# Minibinder variants against a STAS/SEC14 domain-containing protein

The target is a STAS/SEC14 domain-containing protein from Bacteroidota.

Target sequence: MTINPLIMNSDVSYEVIKINEKKILVRRFSGSVKLDDIIFSFKFIIEQNLLEGVSGVITDFINSNIEFSFADLREIANRIKSNPKLKGLKYAVVVDPPQKVVFPLMVGNQNPDLGVKPFSSEESAINWILE

Starting binder sequence: NEAELLAMSDEGLTPEEKGWKSDSILLIAEAKAQTENGTFDKRLLKFMREFAQEVLKEKPDVPLLQNLAQVVLKHVAEAEEKAAQ

Predicted complex (target, then binder):
């Protein structure tokens, strides 16, 4: 019998959802989110093999307070570009309120070859990843 | 003027410079929205200032980007001033 657990590490939850034979990794942040939280999350994802068979990653910031500098955004993008296990995936970023879209939009503007886009809902993020 | 800057062509810009232009336009709109809506996010305003300062430092020889970064700083300063009232 296979159990599909919800994984918690610090203030971040991880869930692999399956839709039409495709897998999506959903990570949900809560509270204050700084660069180190993002870097640790990427390391955790890799160390736990959470990307196996995954078509894209949803990062949910709805219940979080994003505390990134501009230098932090550049570092996040560089970490994705430099790691073969992270590069080439679709990264849907779910944010609220609307002004928080600047963070994923700026990553995309600076890195047109990365698949990084903002969404206001998990449903729209899923739809984009499965296109 | 500002409207003319926002409408200028990005012809001749490198891919990185086109990204900085797009970001500048995005942040100008966001800083103006904070002033208009009266909802001030001090950390986001600081972020916008850091971006503009980086453009001014890294692209001293690109007048379009220099001018756009100054417009970002102008609107950030206006929002910061209103937030203090």
């Amino acid at each position: 019998m296979t159990i599909n657990p919800l994984i918690m590490n610090s203030d971040v939850s991880y869930e692999v959802i399956k839709i039409n034979e495709k897998k999506i990794l959903v990570r949900r942040f809560s509270g204050s989110v700084k660069l180190d939280d993002i870097i640790f999350s990427f390391k955790f994802i890799i160390e736990q093999n959470l990307l196996e068979g995954v078509s894209g990653v949803i990062t949910d910031f709805i219940n979080s307070n994003i505390e990134f500098s501009f230098a932090d955004l550049r570092e996040i993008a560089n970490r994705i570009k430099s790691n073969p296990k992270l590069k080439g995936l679709k990264y849907a970023v779910v944010v609220d309120p609307p002004q928080k879209v600047v963070f994923p939009l700026m990553v995309g503007n600076q890195n047109p070859d990365l698949g990084v886009k903002p969404f206001s809902s998990e449903e729209s993020a899923i739809n984009w990843i499965l296109e | 003027n500002e409207a003319e800057l926002l409408a200028m062509s990005d012809e001749g810009l490198t891919p990185e410079e086109k990204g900085w232009k797009s970001d500048s336009i995005l942040l100008i709109a966001e800083a103006k929205a904070q002033t208009e809506n009266g909802t001030f996010d001090k950390r986001l305003l600081k972020f916008m200032r850091e971006f503009a300062q980086e453009v001014l430092k890294e692209k001293p020889d690109v007048p379009l980007l220099q001018n756009l970064a100054q417009v970002v700083l102008k609107h950030v300063a206006e929002a910061e001033e209103k937030a203090a009232q």

Every structure here was computed, and each statement about binding is a prediction drawn from those models rather than a measurement.

1. The first variant had tryptophan in place of Glu16, alanine in place of Ser22, isoleucine in place of Asp41 and glycine in place of Phe47. Phe47, in the binder's third helix, had rested against target Ser69, Phe70, Leu73, Phe103 and Met106. Ser22 had touched target Asn109, while the other two made only glancing contacts. The edits were predicted to diminish binding greatly, and no reliable complex emerged. Glycine probably emptied a hydrophobic site and weakened the helix, though its effect was not isolated.

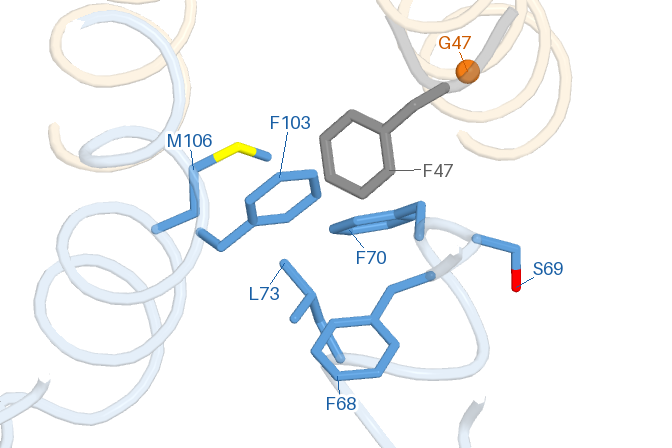
Glycine in place of Phe47, overlaid on the earlier pose near target Phe70, Phe103 and Met106, with the old side chain gray, the new residue orange and target residues blue. Dashes in these pictures mark polar contacts in a single prediction; the text follows the consensus of the predictions, so the two can differ.

2. Valine went in place of Leu44, a third-helix residue lying against target Gln99 and Phe103. Predicted binding diminished sharply. Valine kept both partners and binder Asp41 reached target Gln99, so the contacts do not explain the loss. A shorter, beta-branched side chain may have fitted less snugly.

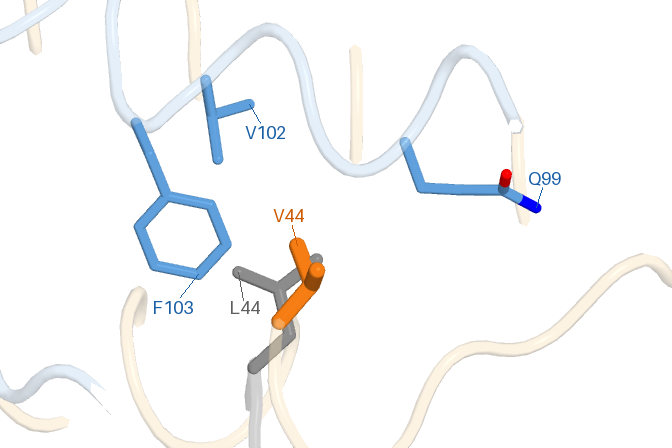
Valine in place of Leu44, with target Gln99, Val102 and Phe103.

3. This variant had serine in place of Arg43, which had leaned on Glu67 in a target loop. The edit was predicted to diminish binding. Serine only grazed target Ile66 and Lys100, and probably lacked the reach to cover that acidic loop.

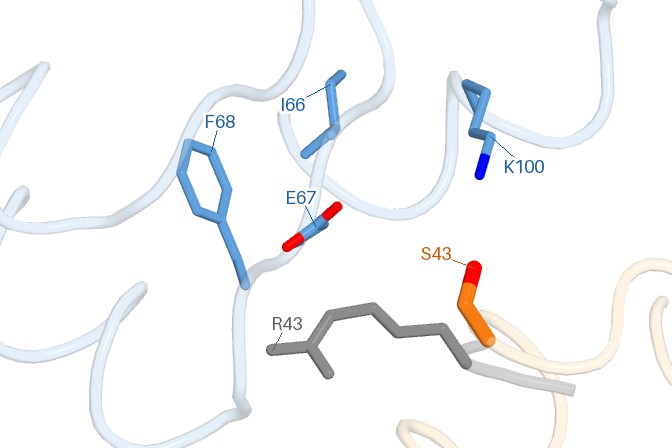
Serine in place of Arg43, with target Ile66, Glu67 and Lys100.

4. Histidine was put in place of Gly19, which sat in the second helix just within reach of target Asn109 and Gln110. The model predicted greatly diminished binding and could not place the binder with confidence. There may be little room for a side chain here, or the backbone may need glycine's flexibility.

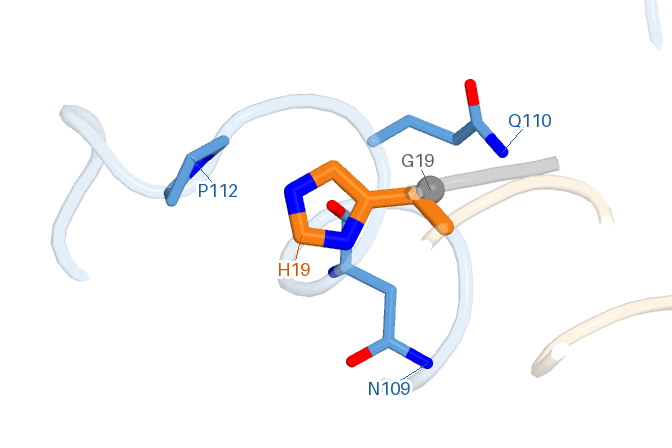
Histidine in place of Gly19, with target Asn109, Gln110 and Pro112.

5. This variant had asparagine in place of Asp23, tyrosine in place of Glu30, methionine in place of Gln34 and valine in place of Phe47. Asp23 had touched target Met106 and hydrogen-bonded to Asn109 and Gln110. Glu30 had met target Gln99 and Val102, Gln34 had no stable partner, and Phe47 had occupied the patch around target Phe70. The set was predicted to boost binding, and all four edits entered the best design so far.

Asn23 kept both hydrogen bonds and added one to the backbone of target Met106, plausibly because its amide can donate where aspartate cannot. Tyr30 covered target Gln99, Val101 and Val102, and Met34 also reached Gln99. Val47 kept its predecessor's partners except target Leu73. Binder Leu44 took over contact with target Val102 from Leu26 and Leu27, and the backbone of binder Thr39 bonded to target Gln99. The gain cannot be assigned to any one edit.

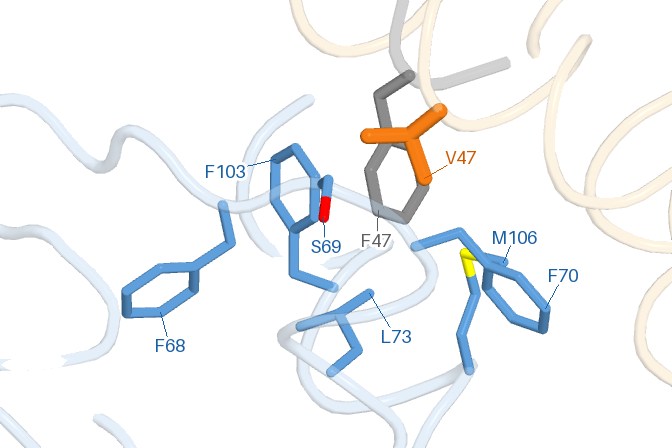
Valine in place of Phe47, with target Phe70, Leu73, Phe103 and Met106.

6. Next came methionine in place of Trp20, aspartate in place of Asn23, alanine in place of Leu27 and threonine in place of Arg43. Trp20 had touched target Phe70 and Gln110, Asn23 and Leu27 had met target Met106, and Arg43 had skimmed the target's Glu67 loop. Binding was predicted to diminish greatly. Met20 and Ala27 had no lasting contacts, Asp23 lacked the backbone hydrogen bond, and binder Val47 left target Phe103 and Met106. Thr43 did touch target Glu67 and Phe103, but the combined losses around Met106 may have mattered more.

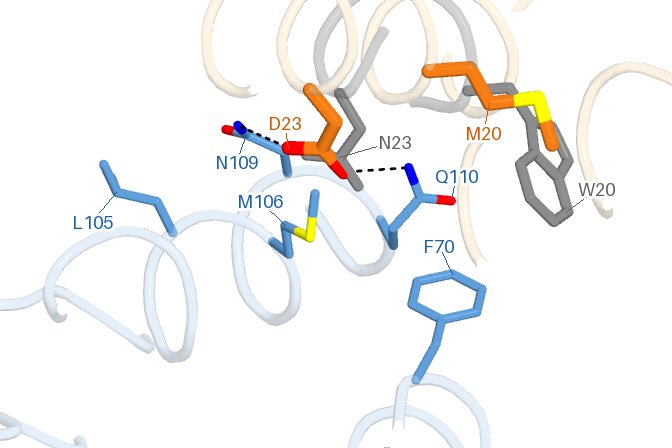
Aspartate in place of Asn23 and methionine in place of Trp20, with target Phe70, Met106, Asn109 and Gln110.

7. The edits were isoleucine in place of Asn23, phenylalanine in place of Leu26, serine in place of Phe40 and isoleucine in place of Leu44. Asn23 had made three hydrogen bonds to the target. Leu26 had touched target Leu105, Phe40 had brushed Gln99, and Leu44 had met Gln99, Val102 and Phe103. Predicted binding diminished steeply, with no dependable pose. Isoleucine cannot make asparagine's side-chain bonds, and at position 44 it may have shared valine's poor fit.

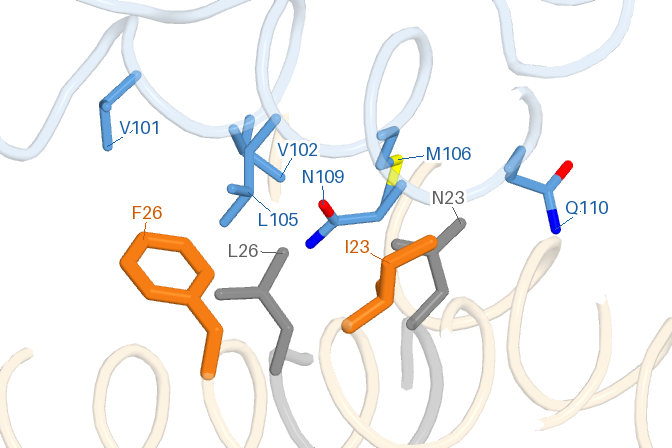
Isoleucine in place of Asn23 and phenylalanine in place of Leu26, with target Leu105, Met106, Asn109 and Gln110.

8. This variant carried glutamate in place of Asp41, glutamine in place of Glu50, tyrosine in place of Phe51 and phenylalanine in place of Glu54. Asp41 had grazed target Gln99 and Lys100, and Glu50 had hydrogen-bonded to the backbone of target Phe70. Phe51 had lain on target Phe70 and Met106, and Glu54 had touched Phe70 and formed a salt bridge with Arg74. The result was a large predicted diminution in binding. Tyr51 and Phe54 kept their neighbors, but the salt bridge and the bond to the Phe70 backbone disappeared. Glu41 bonded to target Gln99, while binder Met34 and Thr39 let go of it. These losses together may account for the drop.

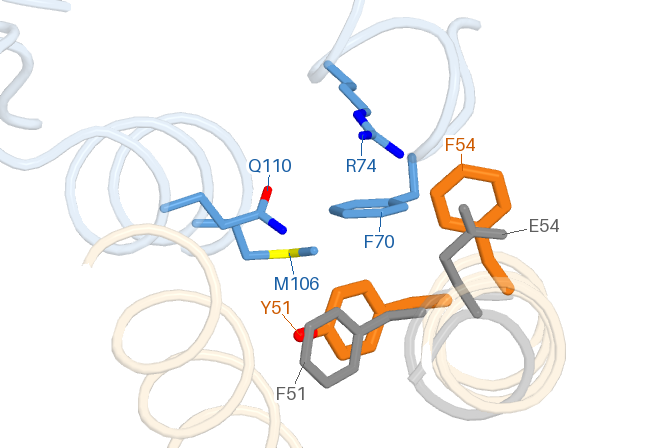
Tyrosine in place of Phe51 and phenylalanine in place of Glu54, with target Phe70, Arg74 and Met106.

9. Lysine went in place of Ala29, a second-helix residue with no regular target contact. This was predicted to boost binding, and Lys29 was kept in the best design so far. It made no lasting contact either, although binder Arg43 now rested on target Phe103. The effect was presumably indirect, and the contacts leave its cause unclear.

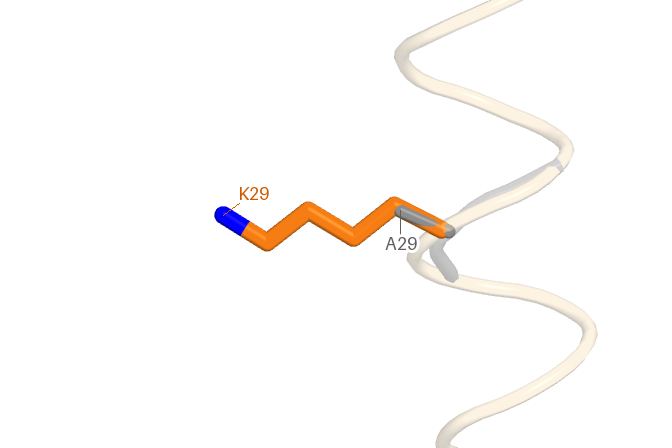
Lysine in place of Ala29, with no target residue close enough to be drawn.

10. This variant had tryptophan in place of Tyr30, serine in place of Met34, leucine in place of Glu50 and leucine in place of Phe51. The first two old residues had covered target Gln99, and the other two had engaged target Phe70. The edits were predicted to diminish binding severely, leaving the pose uncertain. Disturbing both ends of the site at once may have been too much.

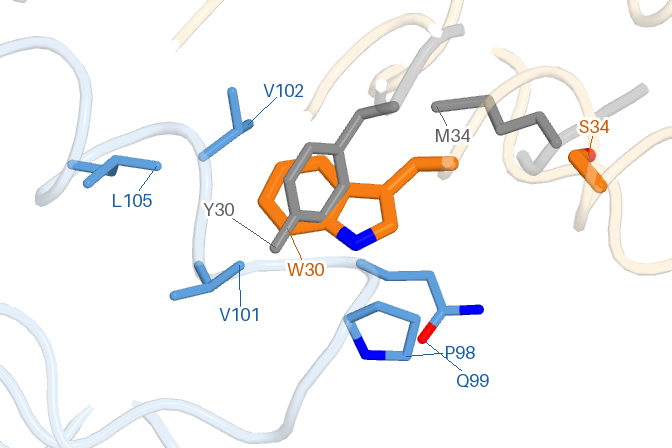
Tryptophan in place of Tyr30 and serine in place of Met34, with target Gln99, Val101 and Val102.

11. Arginine went in place of Leu27, leucine in place of Arg43, histidine in place of Leu44 and tyrosine in place of Phe51. Leu27 and Phe51 had both touched target Met106, while Arg43 and Leu44 had both touched target Phe103. Modelled binding was greatly diminished, and no convincing complex formed. Charged or polar groups at positions 27, 44 and 51 probably suited this hydrophobic surface poorly.

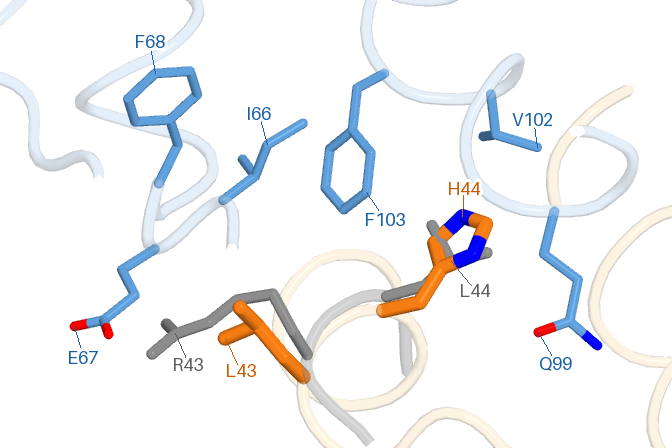
Leucine in place of Arg43 and histidine in place of Leu44, overlaid on the earlier pose near target Glu67, Gln99 and Phe103.

12. The variant combined serine in place of Asn23, leucine in place of Val47, arginine in place of Glu50 and leucine in place of Phe51. Asn23 had bonded to target Met106, Asn109 and Gln110, and the other three had surrounded target Phe70. It was predicted to diminish binding greatly, with no trustworthy pose. Serine was probably too short to reproduce asparagine's bonds, though any of the other edits could have contributed.

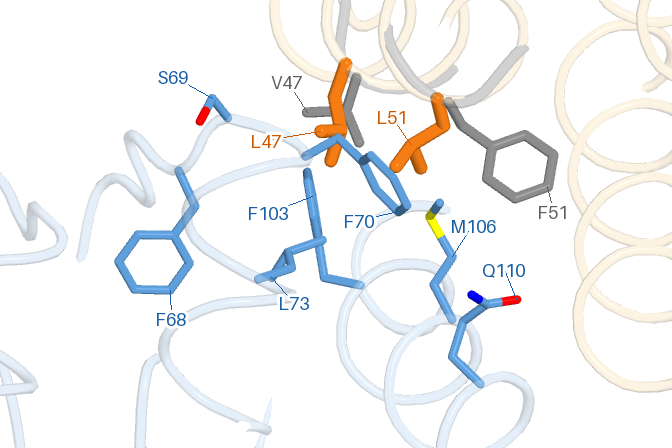
Leucine in place of both Val47 and Phe51, overlaid on the earlier pose near target Phe70, Phe103 and Met106.

13. Isoleucine was tried in place of Tyr30, which had spanned target Gln99, Val101 and Val102. Predicted binding diminished. Ile30 reached only Val102, and binder Arg43 lost target Phe103. Hydrophobicity alone seemed insufficient, and the breadth of tyrosine's ring probably mattered.

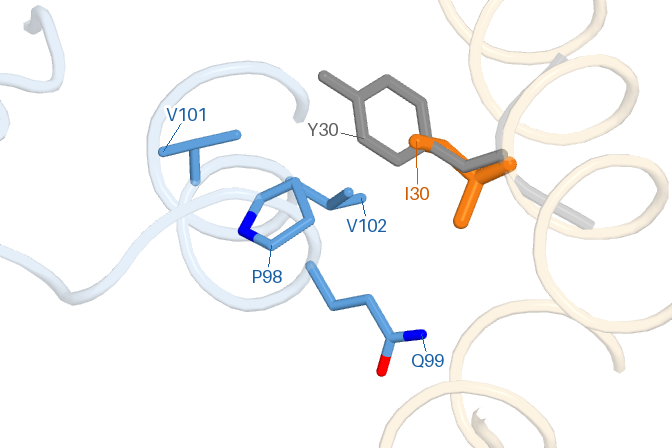
Isoleucine in place of Tyr30, with target Gln99, Val101 and Val102.

14. Here glycine stood in place of Asn23, glutamate in place of Tyr30, leucine in place of Phe51 and leucine in place of Glu54. The old residues had respectively engaged target Asn109, Val101, Phe70 and Arg74, among others. A steep diminution in binding was predicted, and the binder found no settled position. Losing hydrogen bonds, two aromatic rings and a salt bridge together was the likely cause.

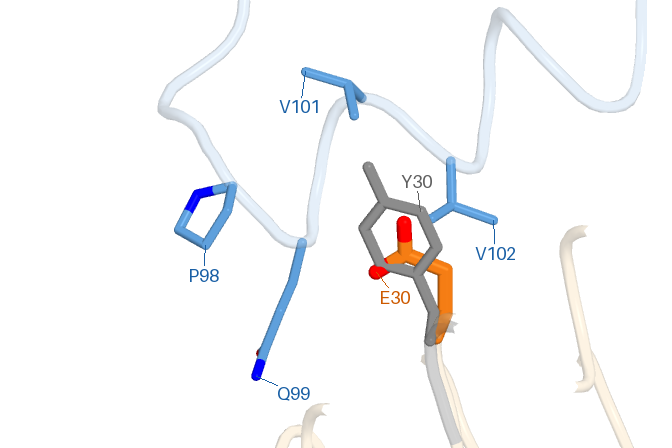
Glutamate in place of Tyr30, overlaid on the earlier pose near target Gln99, Val101 and Val102.

15. This variant had aspartate in place of Gly19, glycine in place of Phe40, lysine in place of Leu44 and methionine in place of Phe51. Gly19 and Phe40 had been at the fringe of the contact, Leu44 against target Val102 and Phe103, and Phe51 against target Phe70 and Met106. The edits were predicted to diminish binding heavily and gave no reliable pose. Positions 19 and 44 had each been sensitive to a single edit, making both plausible causes.

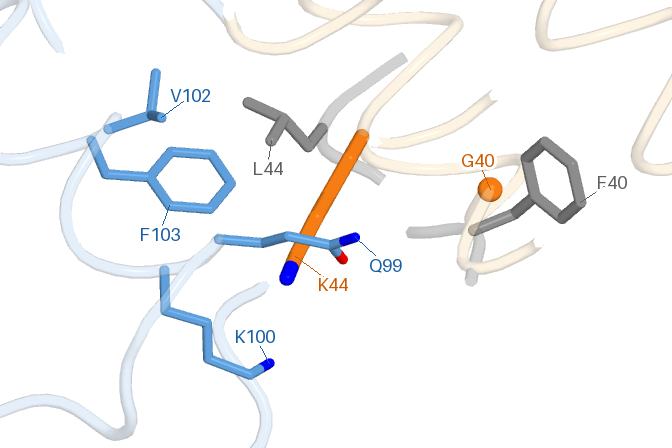
Lysine in place of Leu44 and glycine in place of Phe40, overlaid on the earlier pose near target Gln99, Val102 and Phe103.

16. Leucine went in place of Gly19, lysine in place of Thr39, leucine in place of Asp41 and histidine in place of Leu44. Gly19 had bordered target Asn109 and Gln110. Thr39 had bonded through its backbone to target Gln99, which Asp41 grazed and Leu44 lay against. Expected binding was greatly diminished, and the complex was poorly defined. Bulk at position 19 and a polar ring at 44 were the likeliest reasons.

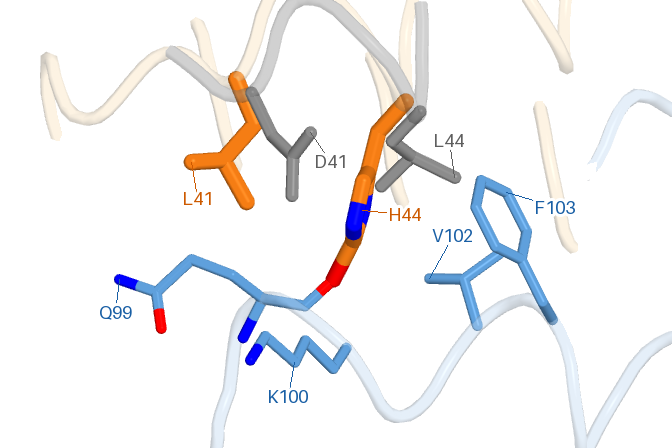
Histidine in place of Leu44 and leucine in place of Asp41, with target Gln99, Lys100 and Phe103.

17. The edits were methionine in place of Trp20, threonine in place of Leu26, alanine in place of Leu27 and valine in place of Glu54. Trp20 had touched target Phe70 and Gln110, Leu26 had met Leu105, Leu27 had met Met106, and Glu54 had paired with Arg74. Predicted binding was essentially unchanged, and the best design so far stood. Thr26 added a hydrogen bond to target Asn109, and binder Glu58 took over the salt bridge to target Arg74, perhaps offsetting the lost packing. Met20 and Ala27 had also appeared in variant 6, so their tolerance here pointed toward positions 23 and 43 in that earlier loss.

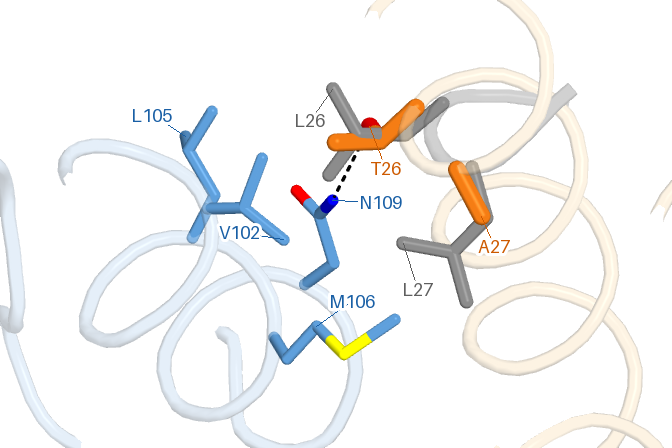
Threonine in place of Leu26 and alanine in place of Leu27, with target Leu105, Met106 and Asn109.

18. Phenylalanine was put in place of Asp41, a loop residue at the edge of target Gln99 and Lys100. Binding was predicted to stay about level, and the edit was not kept. The ring lay against target Gln99, Lys100 and Phe103, but these extra contacts brought no evident benefit, perhaps because they were peripheral.

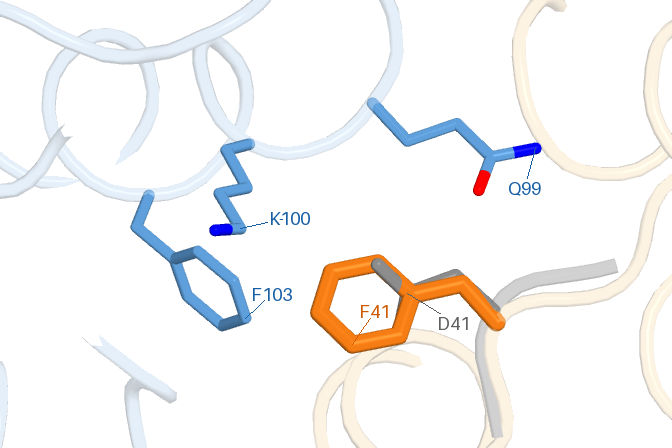
Phenylalanine in place of Asp41, with target Gln99, Lys100 and Phe103.

The best design overall was variant 9, carrying Asn23, Lys29, Tyr30, Met34 and Val47. Its interface was modelled with confidence, and together these edits were predicted to boost binding greatly over the start.

Final binder sequence: NEAELLAMSDEGLTPEEKGWKSNSILLIKYAKAMTENGTFDKRLLKVMREFAQEVLKEKPDVPLLQNLAQVVLKHVAEAEEKAAQ

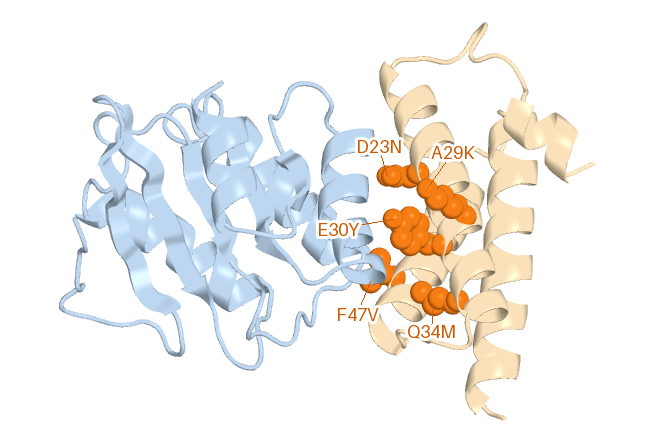
The final complex, with the target pale blue, the binder pale orange and side chains that differ from the start as orange spheres.

The predictions favored a binder that covered the target's hydrophobic Phe70, Val102, Phe103 and Met106 and made polar contacts at the edges. On the binder, single edits supported leucine at 44, tyrosine at 30, glycine at 19, a long arginine at 43 and, away from the interface, lysine at 29. Evidence from combined edits favored an amide at 23 for target Met106, Asn109 and Gln110, along with valine at 47 and phenylalanine at 51 against target Phe70. Met34 against target Gln99, Glu50 by the target's Phe70 backbone and an acid near target Arg74 also belonged to the favored pattern, though none was tested alone. Binder positions 20, 26, 27, 41 and 54 showed some latitude. The predictions argued against adding a side chain at 19, shortening residues 30, 43 or 44, and placing polar groups against the hydrophobic center.